Designing a minibinder for an OmpR family regulator

A histidine, whose ring can both pack against neighbours and form hydrogen bonds, sits on a helix at the site we are looking at today. Our target is a DNA-binding response regulator of the OmpR family from Bacteroidota, and our binder has 63 residues.

Here is the target: MKNVALIIDDEKDTCLLLKHFLKRKGIYSYYALTLQEGVGKAMEVKPNWLFLDNNLPDGFGLDRVKEIKSLSPNSKIIMISAMGNLFELASSAGADSFIEKPLDFNKIEKSMAL

And here is the starting design: MKEIYKEIKEVFKKKVPKFSQLDVDLALYAYEVKGGSPEEVVDEVLEKKNEGKTVEEILNWID

Co-folded model of the target and the binder:
Amino acid sequence: MKNVALIIDDEKDTCLLLKHFLKRKGIYSYYALTLQEGVGKAMEVKPNWLFLDNNLPDGFGLDRVKEIKSLSPNSKIIMISAMGNLFELASSAGADSFIEKPLDFNKIEKSMAL
Amino acid sequence: MKEIYKEIKEVFKKKVPKFSQLDVDLALYAYEVKGGSPEEVVDEVLEKKNEGKTVEEILNWID
Repeated sequence: MKNVALIIDDEKDTCLLLKHFLKRKGIYSYYALTLQEGVGKAMEVKPNWLFLDNNLPDGFGLDRVKEIKSLSPNSKIIMISAMGNLFELASSAGADSFIEKPLDFNKIEKSMAL
Repeated sequence: MKEIYKEIKEVFKKKVPKFSQLDVDLALYAYEVKGGSPEEVVDEVLEKKNEGKTVEEILNWID
């Protein structure tokens, strides 16, 4: 489906904020609060955009980027992290974009190519 | 960072002893959706929080 996103972040309030922003852009979104739930939803939903936090209760999102790309190869993976020094590692793993927290809605929109 | 983001953060610093990054994100979202001044959006977020509103309730109010 076009215009579908998946948000993988253990902070539910962050997921809700991003979901509301995406809804205003006409983009329906799912969210997952753990990495394992998120990977499963990526395979099931095959979203156009996947927002992936690195620090999750069950692991680092960075470690699953290649797997997610394999399971959902058409998803644009946008990593979001409080640690700005991860962008080279994220790019090497196959992420399409990296955004440092705090959330900058203009940068999010640009990374989605909207 | 953007100038508006910094202004909102400074308004929070002047009005309350503690605030979270989420508070700033909510106010910035309100600014982008509803408009107004940095002071107005901060006041609105603080008012909703003082009323005991959840983040989801505040987001629904902004939208």

The structures are all modelled, so take every effect on binding as a prediction rather than a measurement. Each round makes substitutions in the best binder so far, which I call the working design.

We begin with histidine in place of Lys18, in a binder loop. The starting design has no reliable placement on the target, so we have no contacts to consult. Incorporating the histidine is predicted to leave affinity about where it is. The placement stays uncertain, and we keep the lysine.

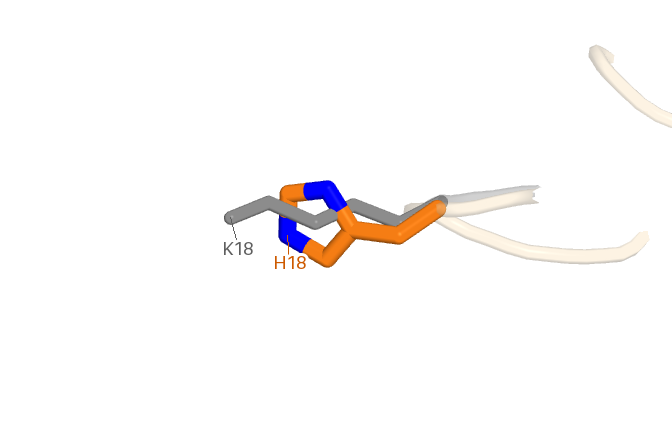
Histidine in place of Lys18, with the old side chain gray and the new one orange; target residues, blue in these close-ups, are too distant to appear here. Each close-up shows one of several predicted models, with close polar atoms joined by dashes; the description keeps to bonds found in a majority of the models.

Round two puts leucine in place of Glu32, on the binder's second helix, again with no earlier contacts to go on. If this is tested, it should come out ahead of the working design. The binder now takes up a definite position, with Leu32 just grazing the target's Phe105. Plausibly a hydrocarbon suits that aromatic neighbour better than a charge does. The leucine stays.

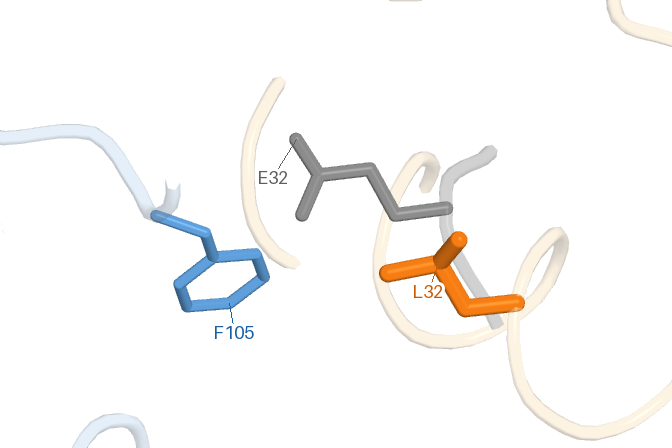
Leucine in place of Glu32, with the target's Phe105.

Round three tries methionine in place of Leu22, which rests against the target's Asp13 and Leu17 from the same binder helix. Here's the takeaway: predicted binding improves. Met22 keeps only the Asp13 contact. The binder's Tyr5 moves to the target's Pro102, giving up Asp104 and a hydrogen bond to the Phe105 backbone, and the binder's Met1 leaves that phenylalanine too. These contacts don't explain the gain, but the methionine is carried forward.

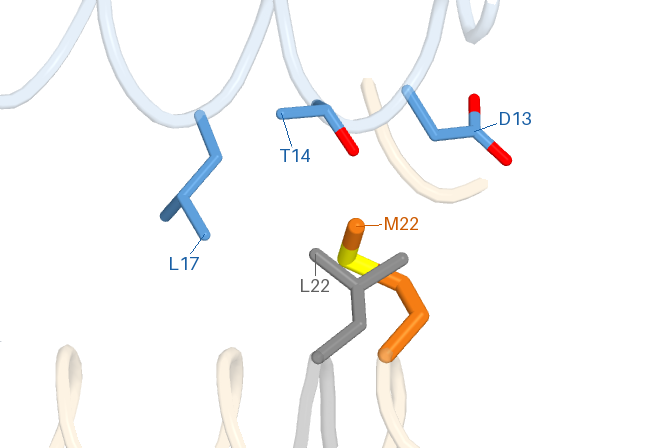
Methionine in place of Leu22, with the target's Asp13, Thr14 and Leu17.

Round four brings serine in place of Met1, tryptophan in place of Asp25 and glutamine in place of Asp63. The old residues touch the target's Asn106, Leu17 and His20 respectively, the last with a hydrogen bond. Introduce these and what you get is a decline in predicted binding. Trp25 spreads over the target's Leu17, Pro102 and Leu103 and bonds to the Leu103 backbone. But Ser1 makes only glancing contact, and Gln63 abandons the histidine, its backbone bonding to the target's Arg24. Those losses may outweigh the new packing, though we can't separate the effects. We keep none of the three.

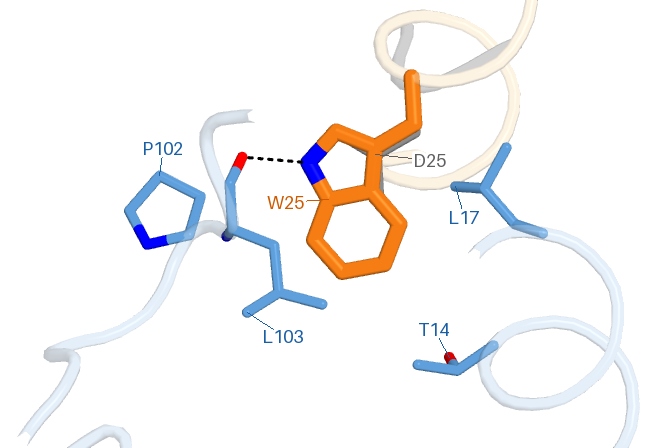
Tryptophan in place of Asp25, with the target's Thr14, Leu17, Pro102 and Leu103.

In round five we have histidine in place of Leu28, asparagine in place of Glu56 and proline in place of Leu59. Leu28 lies against the target's Phe105, Glu56 against its Leu16, and Leu59 across its Leu16, Leu17 and His20. After these substitutions, the binder is expected to show a large loss in affinity relative to the working design. It no longer has a reliable placement. Proline may disrupt the binder's fourth helix, but any of the three could contribute, and all are dropped.

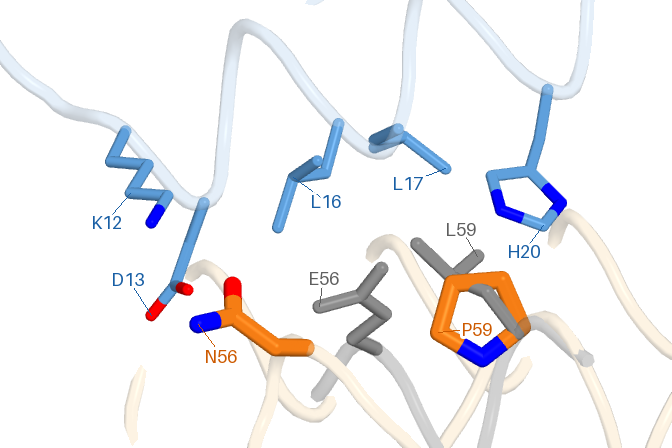
Proline in place of Leu59 and asparagine in place of Glu56, overlaid on the earlier design's pose near the target's Leu16, Leu17 and His20.

Round six puts threonine in place of Val55, which touches the target's Asp13 from the fourth helix. Incorporating threonine should not alter affinity appreciably. Its hydroxyl adds a hydrogen bond to that aspartate, perhaps only repaying the cost of shedding water. The working design keeps valine.

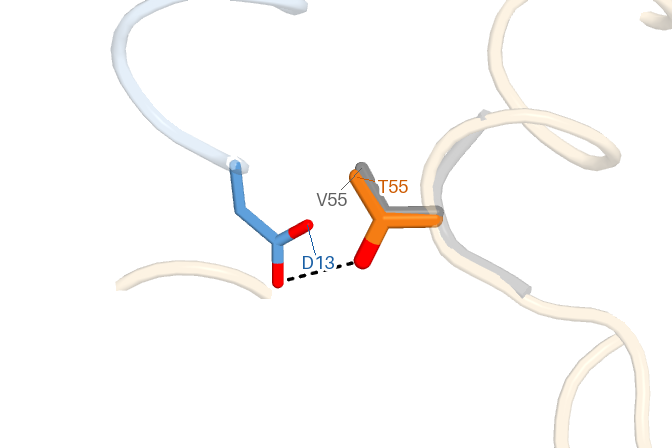
Threonine in place of Val55, with the target's Asp13.

Round seven pairs asparagine in place of Glu56 with methionine in place of Asp63, changing partners of the target's Leu16 and His20. If this pair is tested, it should come out far behind the working design. No dependable binding position remains, so we discard it. The hydrogen bond from the binder's last residue may help hold it in place, though shortening residue 56 could matter too.

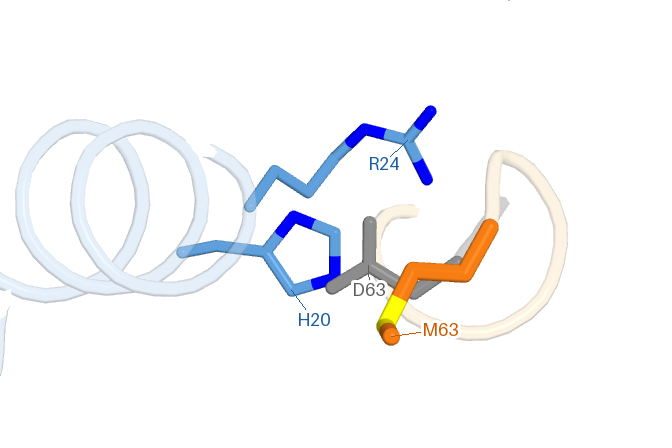
Methionine in place of Asp63, with the target's His20 and Arg24.

Round eight changes the same contacts, with glutamine in place of Glu56 and arginine in place of Asp63. The takeaway here is that predicted binding deteriorates sharply. Again the binder's position is uncertain, and again we drop the pair. It removes two negative charges and adds a positive one near the target's Lys23 and Arg24, so repulsion may contribute.

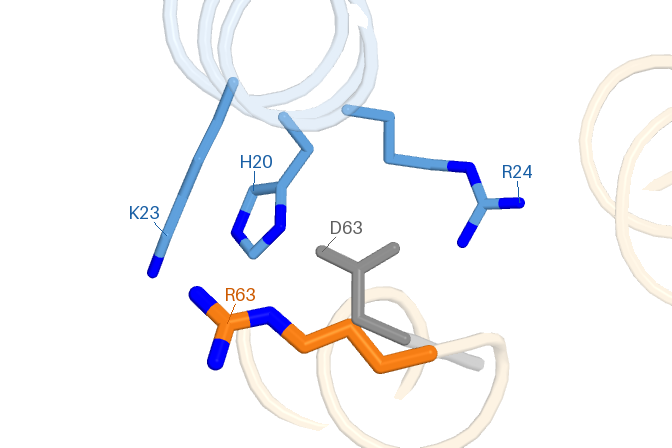
Arginine in place of Asp63, with the target's His20, Lys23 and Arg24.

Round nine tries methionine in place of Leu59, the residue spanning the target's Leu16, Leu17 and His20. Introduce it and what you get is a steep decline in computed binding. This one substitution leaves the binder without a settled position. Both side chains are hydrophobic, so I infer that leucine's branched shape matters here. Leucine stays.

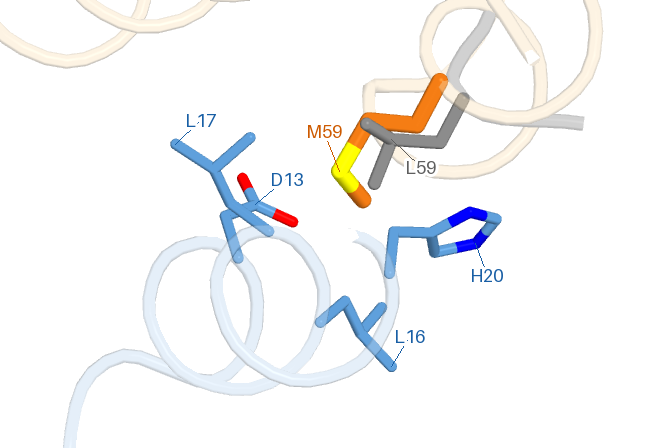
Methionine in place of Leu59, with the target's Asp13, Leu16, Leu17 and His20.

Round ten combines phenylalanine in place of Tyr5, alanine in place of Leu28 and isoleucine in place of Asp63. The originals meet the target's Pro102, Phe105 and His20 respectively. After these substitutions, the binder should show a loss in affinity. Phe5 reaches along the target's loop from Pro102 to Asp104, but Ala28 loses steady contact and Ile63 only brushes the target. The binder's Tyr29 and Leu59 form new hydrogen bonds to the target's His20, while Tyr29 loses its bond to that residue's backbone and its contact with the target's Arg24. Lost packing and the missing aspartate are plausible causes, and we move on without these changes.

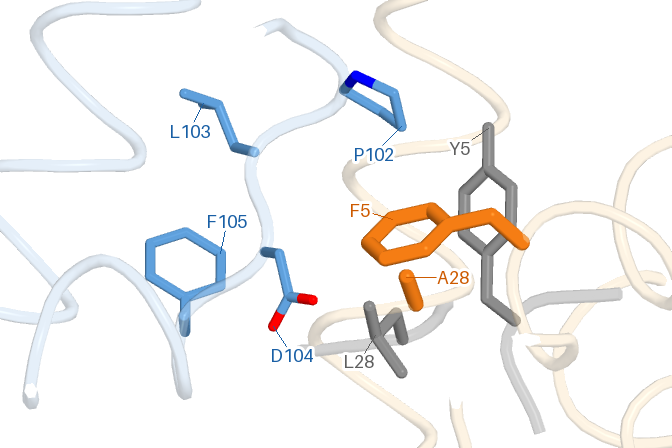
Phenylalanine in place of Tyr5 and alanine in place of Leu28, with the target's Pro102 through Phe105.

Round eleven puts leucine in place of Asp25, which sits against the target's Leu17, and phenylalanine in place of Glu44, a third-helix residue with no lasting target contact. Incorporating both is predicted to boost affinity. Leu25 covers the target's Leu17, Leu103 and Asp104, and the binder's Gln21 gains a hydrogen bond to the Leu103 backbone. Phe44 stays off the interface. Trading a charge for a hydrocarbon between two target leucines is the likely reason, although neither substitution is tried alone. Both go forward.

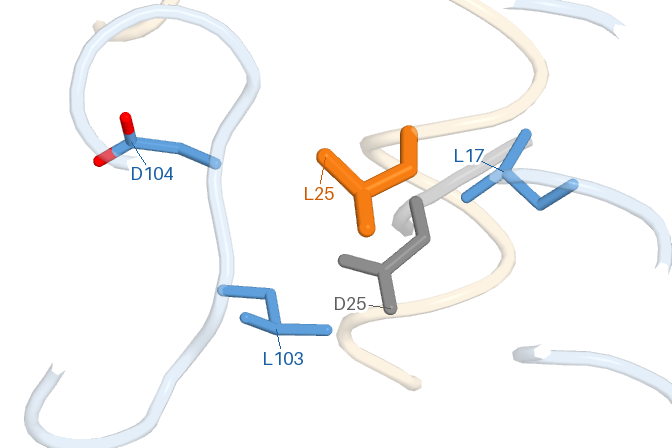
Leucine in place of Asp25, with the target's Leu17, Leu103 and Asp104.

Round twelve has histidine in place of Tyr5, threonine in place of Tyr29 and isoleucine in place of Glu56. Tyr5 now touches the target's Asp104, and Glu56 its Leu16. Tyr29 nestles among the target's His20, Phe21, Arg24 and Phe105, bonding to the His20 backbone. If this set is tested, it should come out well behind the working design. His5 and Ile56 keep their partners, but Thr29 scarcely reaches the surface. That suggests the missing aromatic ring is costly, without clearing the other two changes. We keep none.

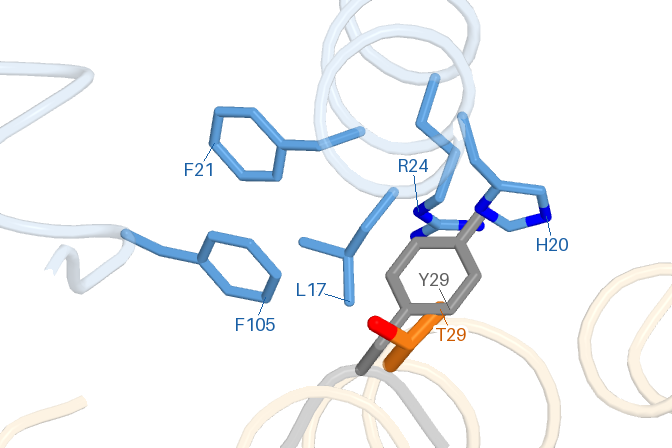
Threonine in place of Tyr29, with the target's Leu17, His20, Phe21, Arg24 and Phe105.

Round thirteen tries threonine in place of Ser20, a loop residue with no stable target contact. Here's the takeaway: predicted binding holds steady. Threonine finds no partner either, which probably explains why, and serine remains.

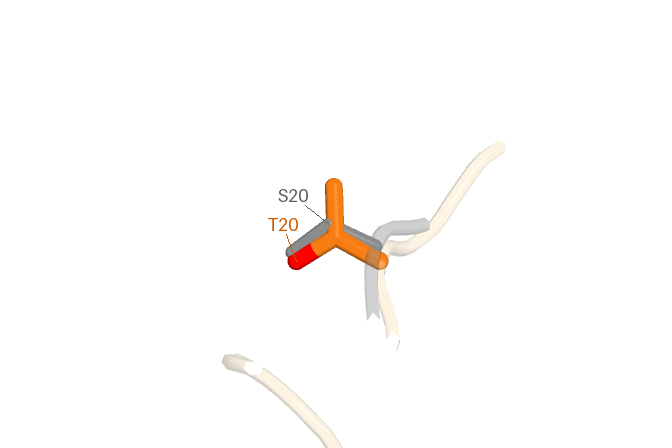
Threonine in place of Ser20, with no target residue near enough to show.

Round fourteen brings lysine in place of Glu3 and leucine in place of Pro38, on the first and third helices, neither in steady contact with the target. Introduce these and what you get is an improvement in modelled binding. The new residues don't engage the target either. Elsewhere, the binder's Tyr29 regains the target's Leu17, Tyr5 returns to the target's Pro102, and the binder's Gln21 loses its hydrogen bond. The contacts offer no clear explanation, so the effect may be indirect. Both join the working design.

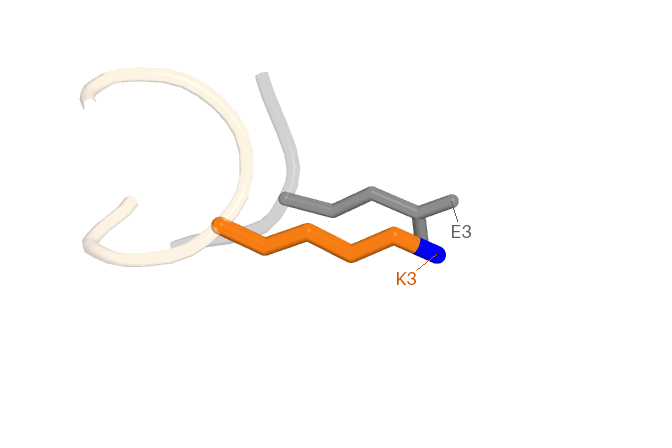
Lysine in place of Glu3, with the old binder overlaid on the new pose and no target residue near enough to show.

Round fifteen returns to threonine in place of Val55, which still lies against the target's Asp13. After this substitution, the binder is expected to show parity in affinity with the working design. The hydrogen bond forms again, apparently with little net benefit, and we leave valine there.

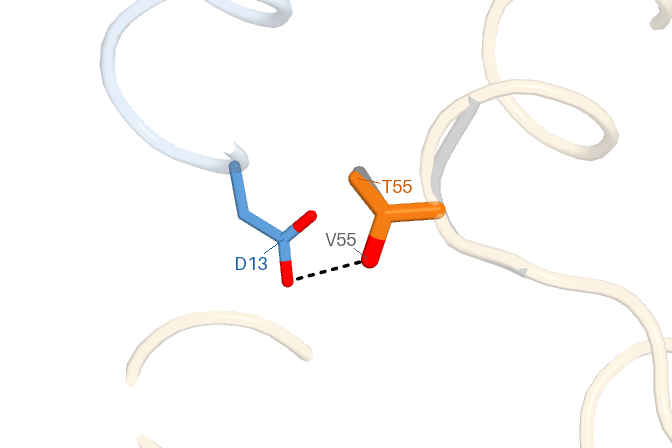
Threonine in place of Val55, beside the target's Asp13.

Round sixteen puts proline in place of Leu25, which bridges the target's Leu17 and Leu103. Incorporating proline is predicted to reduce affinity greatly. Pro25 only skims the target's Leu17 and Phe105, and the binder's Met1, Gln21 and Asp63 each lose packing. Proline has a short reach and lacks the backbone hydrogen a helix uses, so it probably both leaves a gap and distorts the second helix. We keep leucine.

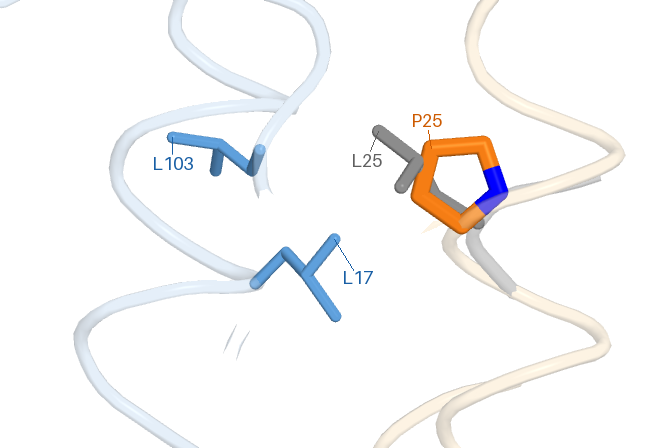
Proline in place of Leu25, with the target's Leu17 and Leu103.

Round seventeen combines valine in place of Gln21, tryptophan in place of Tyr31 and threonine in place of Val55. Gln21 rests on the target's Pro102 and Val55 on its Asp13, while Tyr31 has no steady partner. If this set is tested, it should come out ahead of the working design. Val21 only grazes the proline, Trp31 stays off the interface, and Thr55 bonds to the aspartate. Since threonine alone makes little difference, the gain probably involves the other substitutions or the combination, in a way the contacts don't reveal. All three are kept.

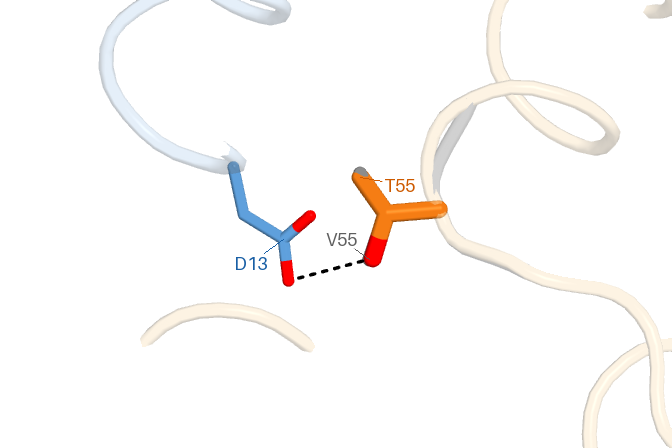
Threonine in place of Val55, shown with the target's Asp13.

That gives the best design overall, with a confidently modelled interface and far better predicted binding than the start: MKKIYKEIKEVFKKKVPKFSVMDVLLALYAWLVKGGSLEEVVDFVLEKKNEGKTTEEILNWID

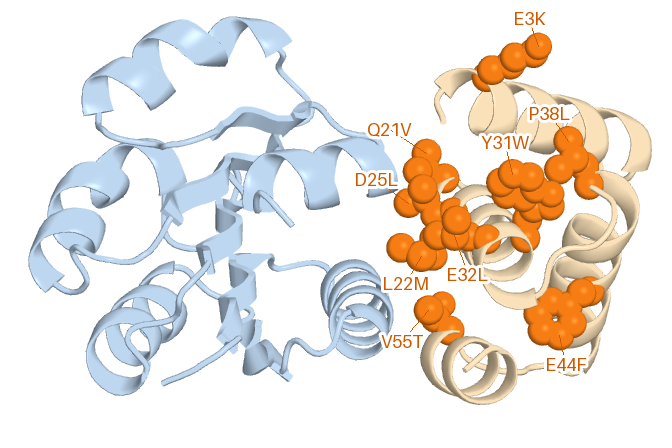
The whole final complex, with the target pale blue, the binder pale orange and the side chains that differ from the start as orange spheres.

So what does this target want? The predictions favor a hydrophobic face on the binder's second helix: methionine at 22 against the target's Asp13 and Leu17, leucine at 25 between its Leu17 and Leu103, and leucines at 28 and 32 on its Phe105. In the middle they favor keeping tyrosine at 29, with a ring for packing and a hydrogen bond to the backbone of the target's His20.

On the fourth helix, they favor leucine at 59 and keeping glutamate at 56, while a hydrogen bond from 55 adds little alone. At 63 they favor aspartate, which bonds to the target's His20 and, in the final model, forms a salt bridge with its Arg24. The evidence for 28, 29, 56 and 63 comes only from combined substitutions, so hold it more loosely. The predictions argue against proline in these two helices, methionine at 59, shrinking the side chains at 28 and 29, and giving up the acidic residues at 56 and 63.